# Mutating a minibinder against an Smr domain-containing protein

The target is an Smr domain-containing protein from Caenorhabditis remanei.

Target sequence: MSSRKHRDQKNAGILRKCTGHDTLTVNEAYRENQRNVSKALKSLGHKTTESRGAHSQVYHCRPSHHENAHFLEMSKLHEKLKNASSSEVVQKIEMEMYEKGKKFNKSRSPPNRYDLHYLTVNAAVRYALEVVEKEKKEKKHKEILFVTGNGNRSVDGVAAIKNAILRDLGWLGYCTAIEDPSNPGVVLVKFK

Starting binder, 64 residues: MKLFEGDKPVLFRLVVKNMKDPNPSRETLRKLWDEIAKRSAGDIESGYELTDEQFEEFLKEYEQ

A model of the two together, with the target as the first chain:
């Protein structure tokens, strides 16, 4: 109990120092990445370099978000979402996340691949549902790939976005959703 | 815009829309509603729950 609080405070300090993000952003990323500093650094757009023995030492990171403006924008939106005062403000922020995520995917991904791991769970699920319903109607691809992350967003080690996508798409009768056998951070969706 | 308010009613409507049975009974729909609600229980990120009032509103629209 108390050792967990001490470790959490130490790890949040590491994240603040390495990333320059404020306490709210760091704490959210930390919680969302199963209280794993390396995963939280990666979710905030920072590459981690581990030297020999780095597991017992301070993490070496580079501020990779200088190279990923999209991640910086999404981090700011997560901060705004944390401070949102009404459901109307929350919906406006999540809509902005959704729209920016779509623009990013169009510019970076193959037409059937969607990166969802910068979104909230709700935005990711809604985006995935829209994508698969559109594909059902248009029948342009036999499969779609969702990049969801492996389990970095759950307190109990369960991947929040991945599990939500698998759970919710699993209800649909016109497609199957499975974890990619070769990449546990990807959900593979096949249409019948 | 209603895009992200309570995504589980939207999921439920999509599931019903795509069922093999074009006219599922109220009991079948209620069971489906309860199963989706059960699987969503404890989802801290979404912070929502499905209510009987939402289900009855769906039934009104579904049955015309």
């Amino acid at each position: 109990m108390s050792s967990r609080k001490h470790r959490d405070q130490k790890n949040a300090g590491i994240l603040r120092k390495c990333t320059g993000h404020d306490t709210l952003t760091v704490n959210e990323a930390y919680r969302e990445n199963q209280r794993n500093v390396s995963k939280a650094l990666k979710s905030l757009g920072h590459k981690t370099t581990e030297s020999r023995g780095a597991h017992s030492q301070v993490y070496h990171c580079r501020p990779s978000h200088h190279e990923n403006a999209h991640f910086l924008e999404m981090s700011k939106l997560h901060e705004k979402l944390k401070n949102a005062s009404s459901s109307e403000v929350v919906q406006k922020i999540e809509m902005e996340m959704y729209e920016k995520g779509k623009k990013f995917n169009k510019s970076r991904s193959p037409p059937n691949r969607y990166d969802l791991h910068y979104l909230t769970v709700n935005a990711a699920v809604r985006y995935a549902l829209e994508v698969v319903e559109k594909e059902k109607k248009e029948k342009k691809h036999k499969e779609i790939l969702f990049v969801t992350g492996n389990g970095n967003r759950s307190v109990d080690g369960v991947a929040a976005i991945k599990n939500a996508i698998l759970r919710d798409l699993g209800w649909l009768g016109y497609c199957t959703a499975i974890e990619d056998p070769s990449n546990p951070g990807v959900v593979l969706v096949k249409f019948k | 815009m209603k895009l992200f308010e309570g995504d589980k009613p939207v999921l439920f409507r999509l599931v019903v829309k795509n069922m093999k049975d074009p006219n599922p009974s109220r009991e079948t729909l209620r069971k489906l509603w309860d199963e989706i609600a059960k699987r969503s229980a404890g989802d801290i990120e979404s912070g929502y729950e499905l209510t009987d009032e939402q289900f009855e509103e769906f039934l009104k629209e579904y049955e015309q």

Every structure and every change in binding described here is a computer prediction, not a laboratory measurement.

## Valine 10 to phenylalanine

Q: Is the valine 10 to phenylalanine mutant predicted to out-bind the starting design?

A: Yes, it is. Val10, in the binder's first helix, rests against the target's Arg126 alone. The larger ring keeps that contact and reaches Leu129 and Glu130, so it probably covers helix surface that valine leaves bare. This mutant becomes the reference, the best design so far, on which further mutations are made.

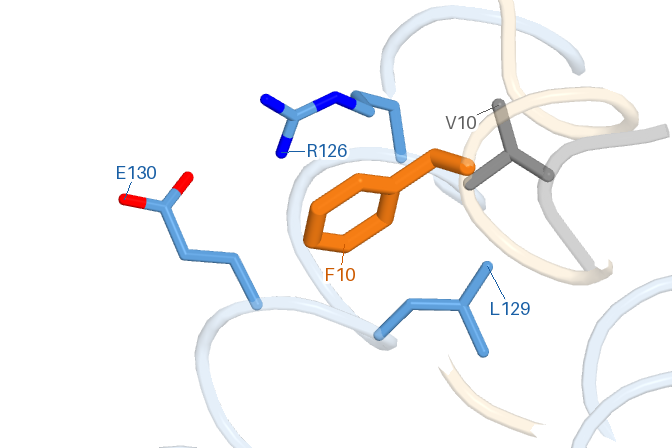
Valine 10 to phenylalanine beside Arg126, Leu129 and Glu130, with the old side chain gray, the new one orange and target residues blue. Throughout, dashed lines are the polar contacts of just the one model drawn; the discussion ignores those that don't recur across predictions.

## Tyrosine 48 to glutamate

Q: Is the tyrosine 48 to glutamate mutant modelled as a stronger binder than the reference, or a weaker one?

A: Neither; it is about equivalent. Tyr48, in a binder loop, lies against the target's Gln91 and Asn122 and hydrogen-bonds to Glu94 and Asn122. Glutamate only grazes Ser87 and Gln91, which suggests that the tyrosine's contacts are dispensable here. The reference stays.

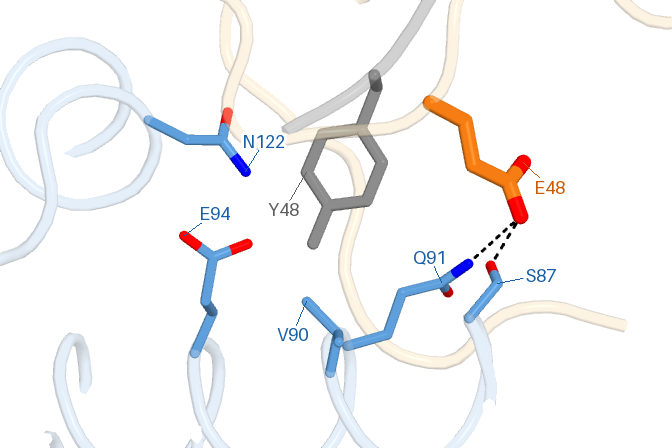
Tyrosine 48 to glutamate, with the target's Ser87, Gln91, Glu94 and Asn122.

## Glutamate 35 to tyrosine, isoleucine 36 to phenylalanine, glutamate 45 to asparagine

Q: Do these three mutations improve predicted binding?

A: No, they make it far worse. In the reference, Glu35 and Ile36 of the binder's second helix meet the target's Trp171, while Glu45, in a loop, meets Val121 and Ala160. The mutant cannot be placed reliably. Two new rings might crowd Trp171, but no single mutation can be blamed, and none is kept.

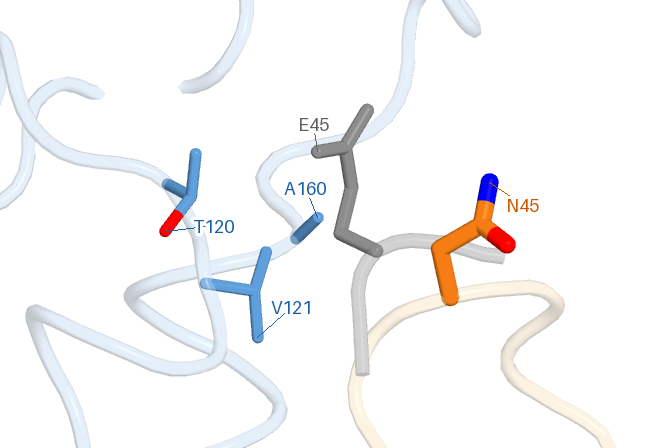
Glutamate 45 to asparagine, overlaid on the earlier design's pose near the target's Thr120, Val121 and Ala160.

## Glutamate 45 to threonine

Q: Is the glutamate 45 to threonine mutant worth pursuing?

A: Not for binding, which is predicted to be about unchanged. The shorter, neutral side chain still touches the target's Val121 but loses Ala160. This loop position apparently needs neither glutamate's charge nor its reach. The reference stands.

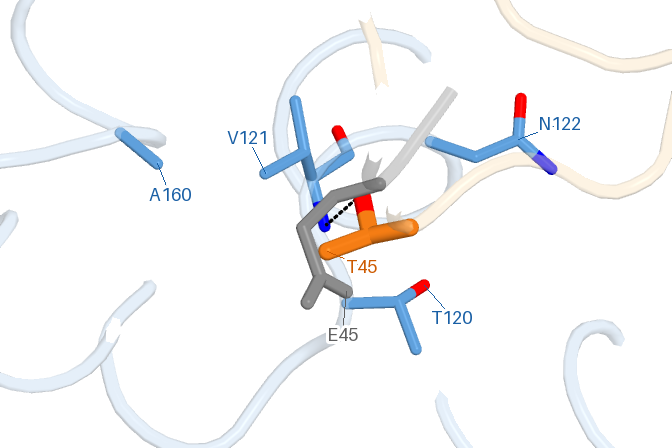
Glutamate 45 to threonine, with the target's Val121 and Ala160.

## Arginine 39 to glutamate

Q: Does arginine 39 to glutamate make the modelled association less stable?

A: No, stability is about the same. Arg39, in the binder's second helix, leans on the target's Trp171. Glutamate does too, adding a hydrogen bond to it and a contact with Arg167, but it also comes near the negative Asp168. Gains and repulsion may cancel, and arginine stays.

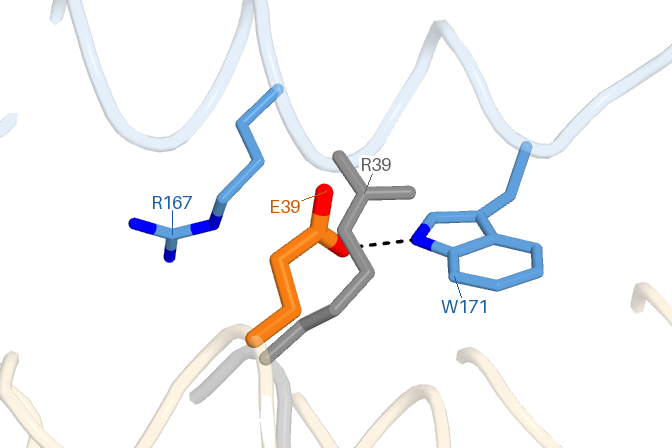
Arginine 39 to glutamate beside the target's Arg167 and Trp171.

## Serine 46 to leucine

Q: Should serine 46 to leucine get priority when choosing binders to make?

A: There is no particular reason; computed binding holds level. This binder loop residue brushes the target's Val121 and Asn122 as serine, and Ser86, Ser87 and Val90 as leucine. A greasy side chain presumably earns little without being buried, and it is not adopted.

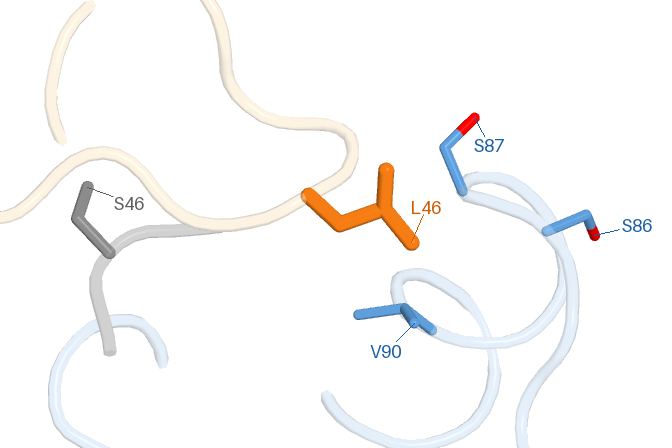
Serine 46 to leucine, with the old binder overlaid on the new pose near the target's Ser86, Ser87 and Val90.

## Phenylalanine 4 to serine

Q: Can the phenylalanine 4 to serine mutant out-bind the reference?

A: No, it is predicted to fall short. Phe4, in the binder's opening loop, nestles among the target's Gln91, Glu94, Met95, Tyr98, Ala123 and Arg126. With serine, no dependable pose emerges. A small polar group probably leaves this pocket unfilled, and the mutation is dropped.

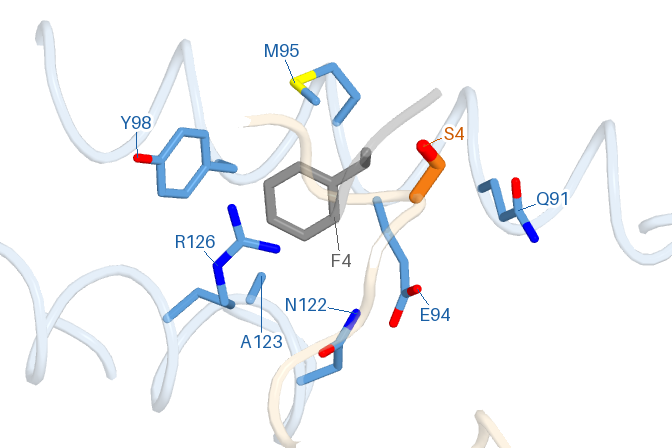
Phenylalanine 4 to serine among the target's Gln91, Glu94, Met95, Tyr98, Ala123 and Arg126.

## Leucine 14 to isoleucine, glutamate 35 to leucine, isoleucine 36 to leucine

Q: Do these mutations give a stronger predicted binder than the reference, or a weaker one?

A: A much weaker one. The binder's Leu14, in the first helix, normally contacts the target's Leu129 and Glu133, while positions 35 and 36 face Trp171. The mutant's placement is uncertain, so contacts cannot explain the loss. Even swaps between isomers change shape, but their effects are not separated here. All three are discarded.

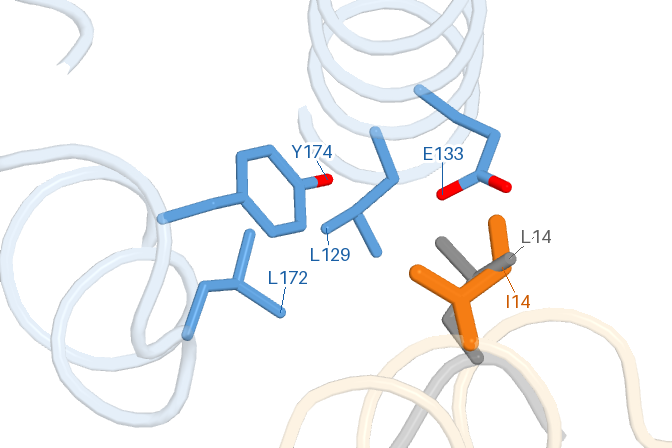
Leucine 14 to isoleucine, with the target's Leu129, Glu133, Leu172 and Tyr174.

## Glutamate 45 to tyrosine

Q: Does glutamate 45 to tyrosine improve modelled binding?

A: No, it is roughly neutral. The loop residue trades the target's Val121 and Ala160 for Leu81 and Val90, and the binder's Asp43 loses its salt bridge to the target's Arg167. With threonine also tolerated, position 45 looks permissive. The reference is unchanged.

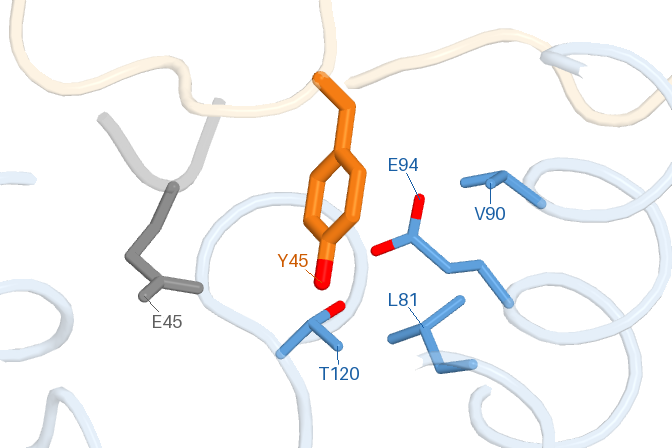
Glutamate 45 to tyrosine, with the old binder overlaid on the new pose near the target's Leu81 and Val90.

## Aspartate 7 to tyrosine, isoleucine 36 to phenylalanine, serine 40 to glutamate

Q: Is this triple mutant worth pursuing?

A: Yes, it is predicted to bind far better. Asp7, in the binder's first helix, holds a negative charge near the target's Asp168. Tyrosine removes that likely repulsion, keeps a backbone hydrogen bond to Asn122, lies across Val125, Arg126 and Leu129, and hydrogen-bonds to Arg167 and Asp168.

In the binder's second helix, Phe36 meets the target's Trp171 as isoleucine did. Ser40 had no lasting contact, whereas Glu40 hydrogen-bonds to Trp171, though it sits near Asp168. This mutant cannot apportion the credit, and all three mutations enter the new reference.

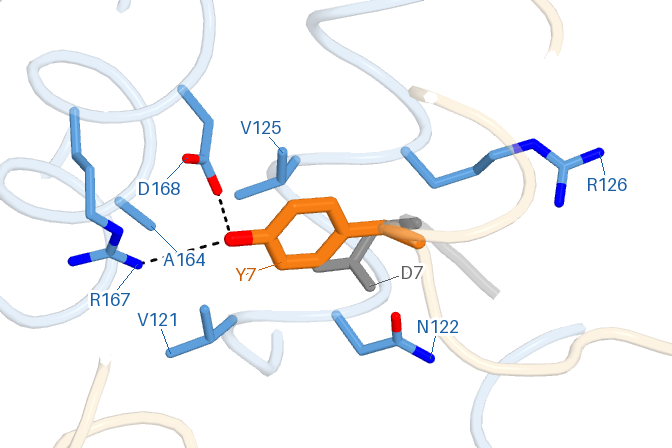
Aspartate 7 to tyrosine, with the target's Asn122, Val125, Arg126, Arg167 and Asp168.

## Phenylalanine 4 to methionine

Q: Does phenylalanine 4 to methionine make the computed association less stable?

A: No, it becomes more stable. Methionine retains the ring's contacts with the target's Glu94, Met95, Tyr98 and Arg126, gives up Asn122 and Ala123, and gains backbone hydrogen bonding with Gln91. The binder's neighbouring Leu3 also reaches the target's Lys92. Unlike serine, methionine offers hydrophobic bulk, and its flexibility may let the loop settle closer. This mutant is now the reference.

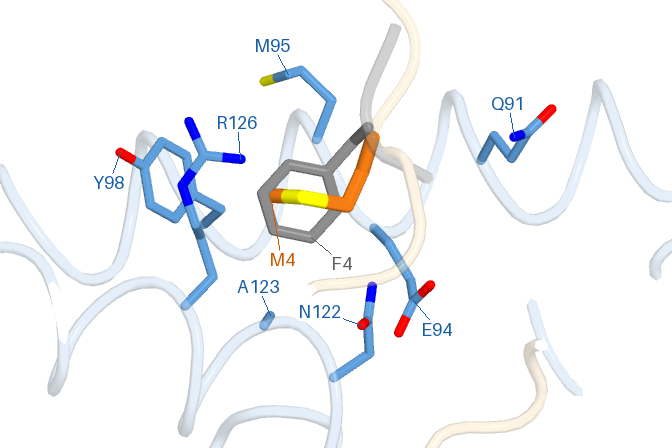
Phenylalanine 4 to methionine among the target's Gln91, Glu94, Met95, Tyr98 and Arg126.

## Leucine 11 to methionine, glutamate 35 to glutamine, phenylalanine 36 to methionine

Q: Should this combination be prioritized?

A: No, predicted binding falls sharply. The mutated residues keep their partners: position 11 in the first helix contacts the target's Leu129, Asp168 and Trp171, position 36 contacts Trp171, and position 35 skims it. However, the binder's Arg39 and Glu40 lose their hold on Trp171. The fit around that ring may have loosened, though the responsible mutation is unknown. None is retained.

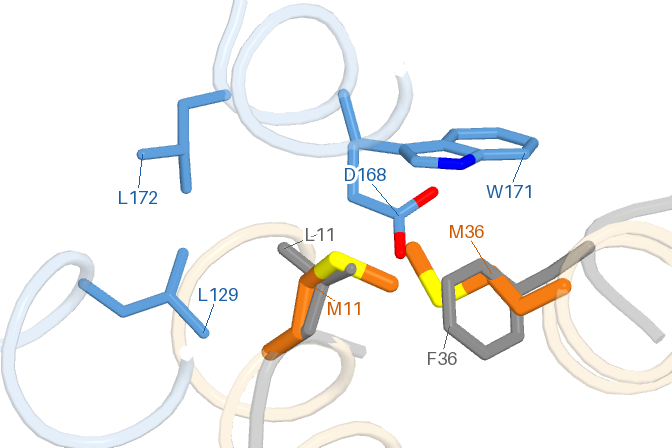
Leucine 11 and phenylalanine 36 to methionine, with the target's Leu129, Asp168, Trp171 and Leu172.

## Phenylalanine 10 to leucine

Q: Can the phenylalanine 10 to leucine mutant out-bind the reference?

A: No, its modelled binding is weaker. Leucine touches the target's Arg126 and Leu129 but misses Glu130, and the binder's Tyr48 loses packing against the target's Gln91 and Glu94. Together with the valine result, this suggests that a broad ring best covers this stretch of helix. Phe10 stays.

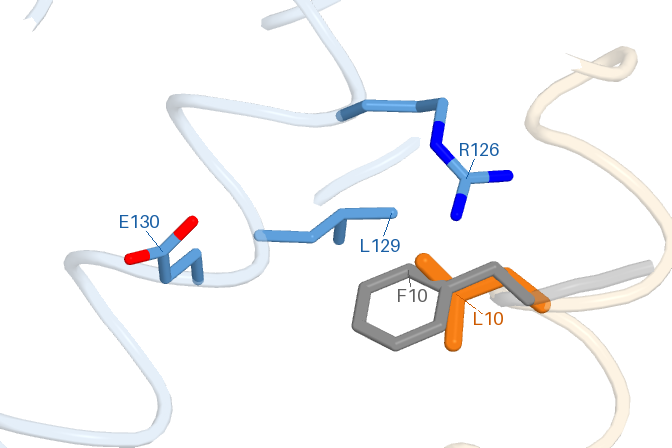
Phenylalanine 10 to leucine beside the target's Arg126, Leu129 and Glu130.

## Tyrosine 7 to phenylalanine

Q: Is the tyrosine 7 to phenylalanine mutant a stronger predicted binder, or a weaker one?

A: A far weaker one, with no trustworthy pose. The only thing removed is the hydroxyl, tyrosine's means of hydrogen-bonding to the target's Arg167 and Asp168. A ring alone therefore seems insufficient beside these charged residues. Tyr7 is kept.

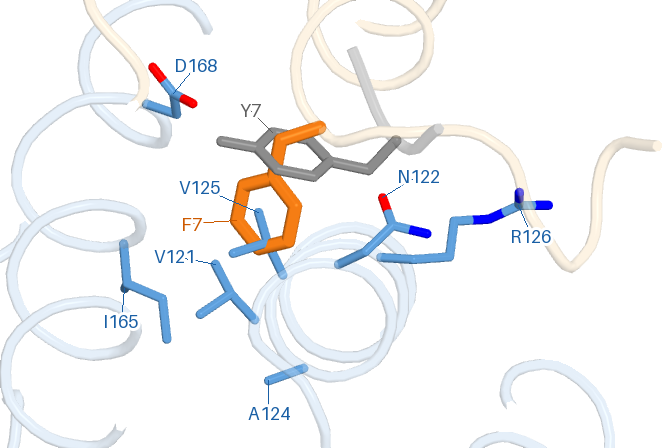
Tyrosine 7 to phenylalanine, overlaid on the earlier design's pose near the target's Asn122, Val125, Arg126 and Asp168.

## Lysine 2 to isoleucine, leucine 3 to valine, tyrosine 7 to histidine

Q: Do these mutations improve computed binding?

A: No, they make it much worse. In the binder's opening loop, Ile2 only skims the target's Met95, where lysine packed, and Val3 keeps Gln91 and Lys92 but loses Glu88. His7 still hydrogen-bonds to the target's Asp168, yet loses Arg126 and Arg167. Shorter side chains may cost contact in both regions, but their shares are unresolved. The reference holds.

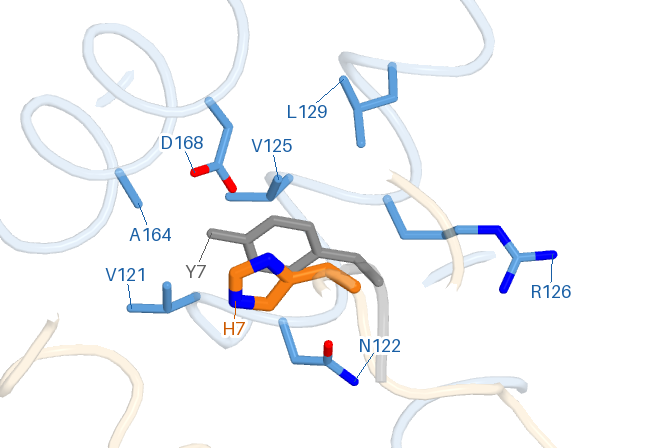
Tyrosine 7 to histidine, with the target's Asn122, Val125, Arg126 and Asp168.

## Tyrosine 7 to glutamate, leucine 11 to serine, arginine 39 to histidine

Q: Is this mutant worth pursuing for binding?

A: No, it is expected to bind far worse, and its pose is unresolved. Glu7 could restore repulsion with the target's Asp168, Ser11 removes bulk that covered Leu129 and Trp171, and His39 alters another partner of Trp171. Any of these might contribute, and none is carried forward.

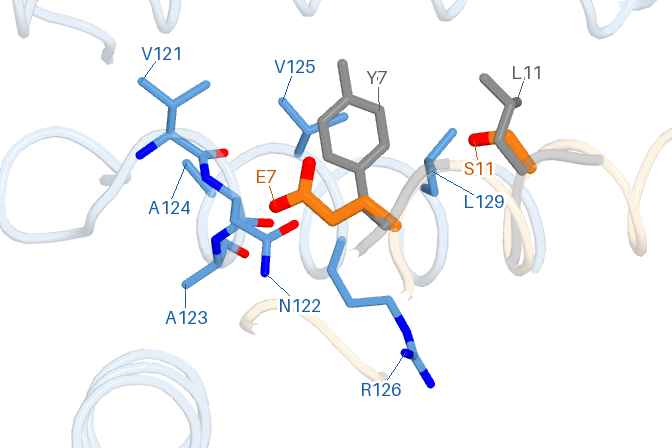
Tyrosine 7 to glutamate and leucine 11 to serine, overlaid on the earlier design's pose near the target's Asn122, Val125, Arg126 and Leu129.

## What this target wants from a binder

The best design carries Met4, Tyr7, Phe10, Phe36 and Glu40 in place of the starting residues. It has a confidently modelled interface and is predicted to bind far better than the starting design.

Final sequence: MKLMEGYKPFLFRLVVKNMKDPNPSRETLRKLWDEFAKREAGDIESGYELTDEQFEEFLKEYEQ

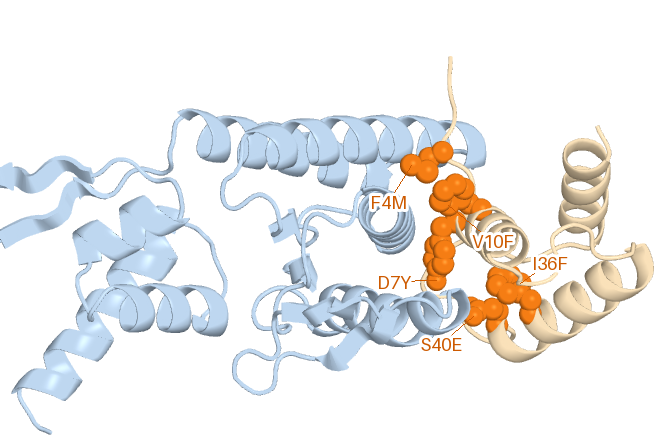
The final complex, with the target pale blue, the binder pale orange and the side chains that differ from the start as orange spheres.

The predictions point most clearly to three binder positions. Position 4 favors a sizeable, flexible hydrophobic side chain against the target's Met95 and Tyr98. Position 7 favors tyrosine, with its ring on Val125 and Arg126 and its hydroxyl available to Arg167 and Asp168. Position 10 favors phenylalanine spanning Arg126, Leu129 and Glu130.

The binder's Leu11, Leu14 and Phe36 supply hydrophobic contact around the target's Leu129 and Trp171, and Glu40 hydrogen-bonds to Trp171. These seem worth preserving, although they were only changed in combinations. Single mutations at binder positions 39, 45, 46 and 48 make little predicted difference.

The predictions argue against a small polar residue at position 4, removing the hydroxyl at 7, shrinking the side chain at 10, and altering the hydrophobic contacts around Trp171 several at a time without checking each one.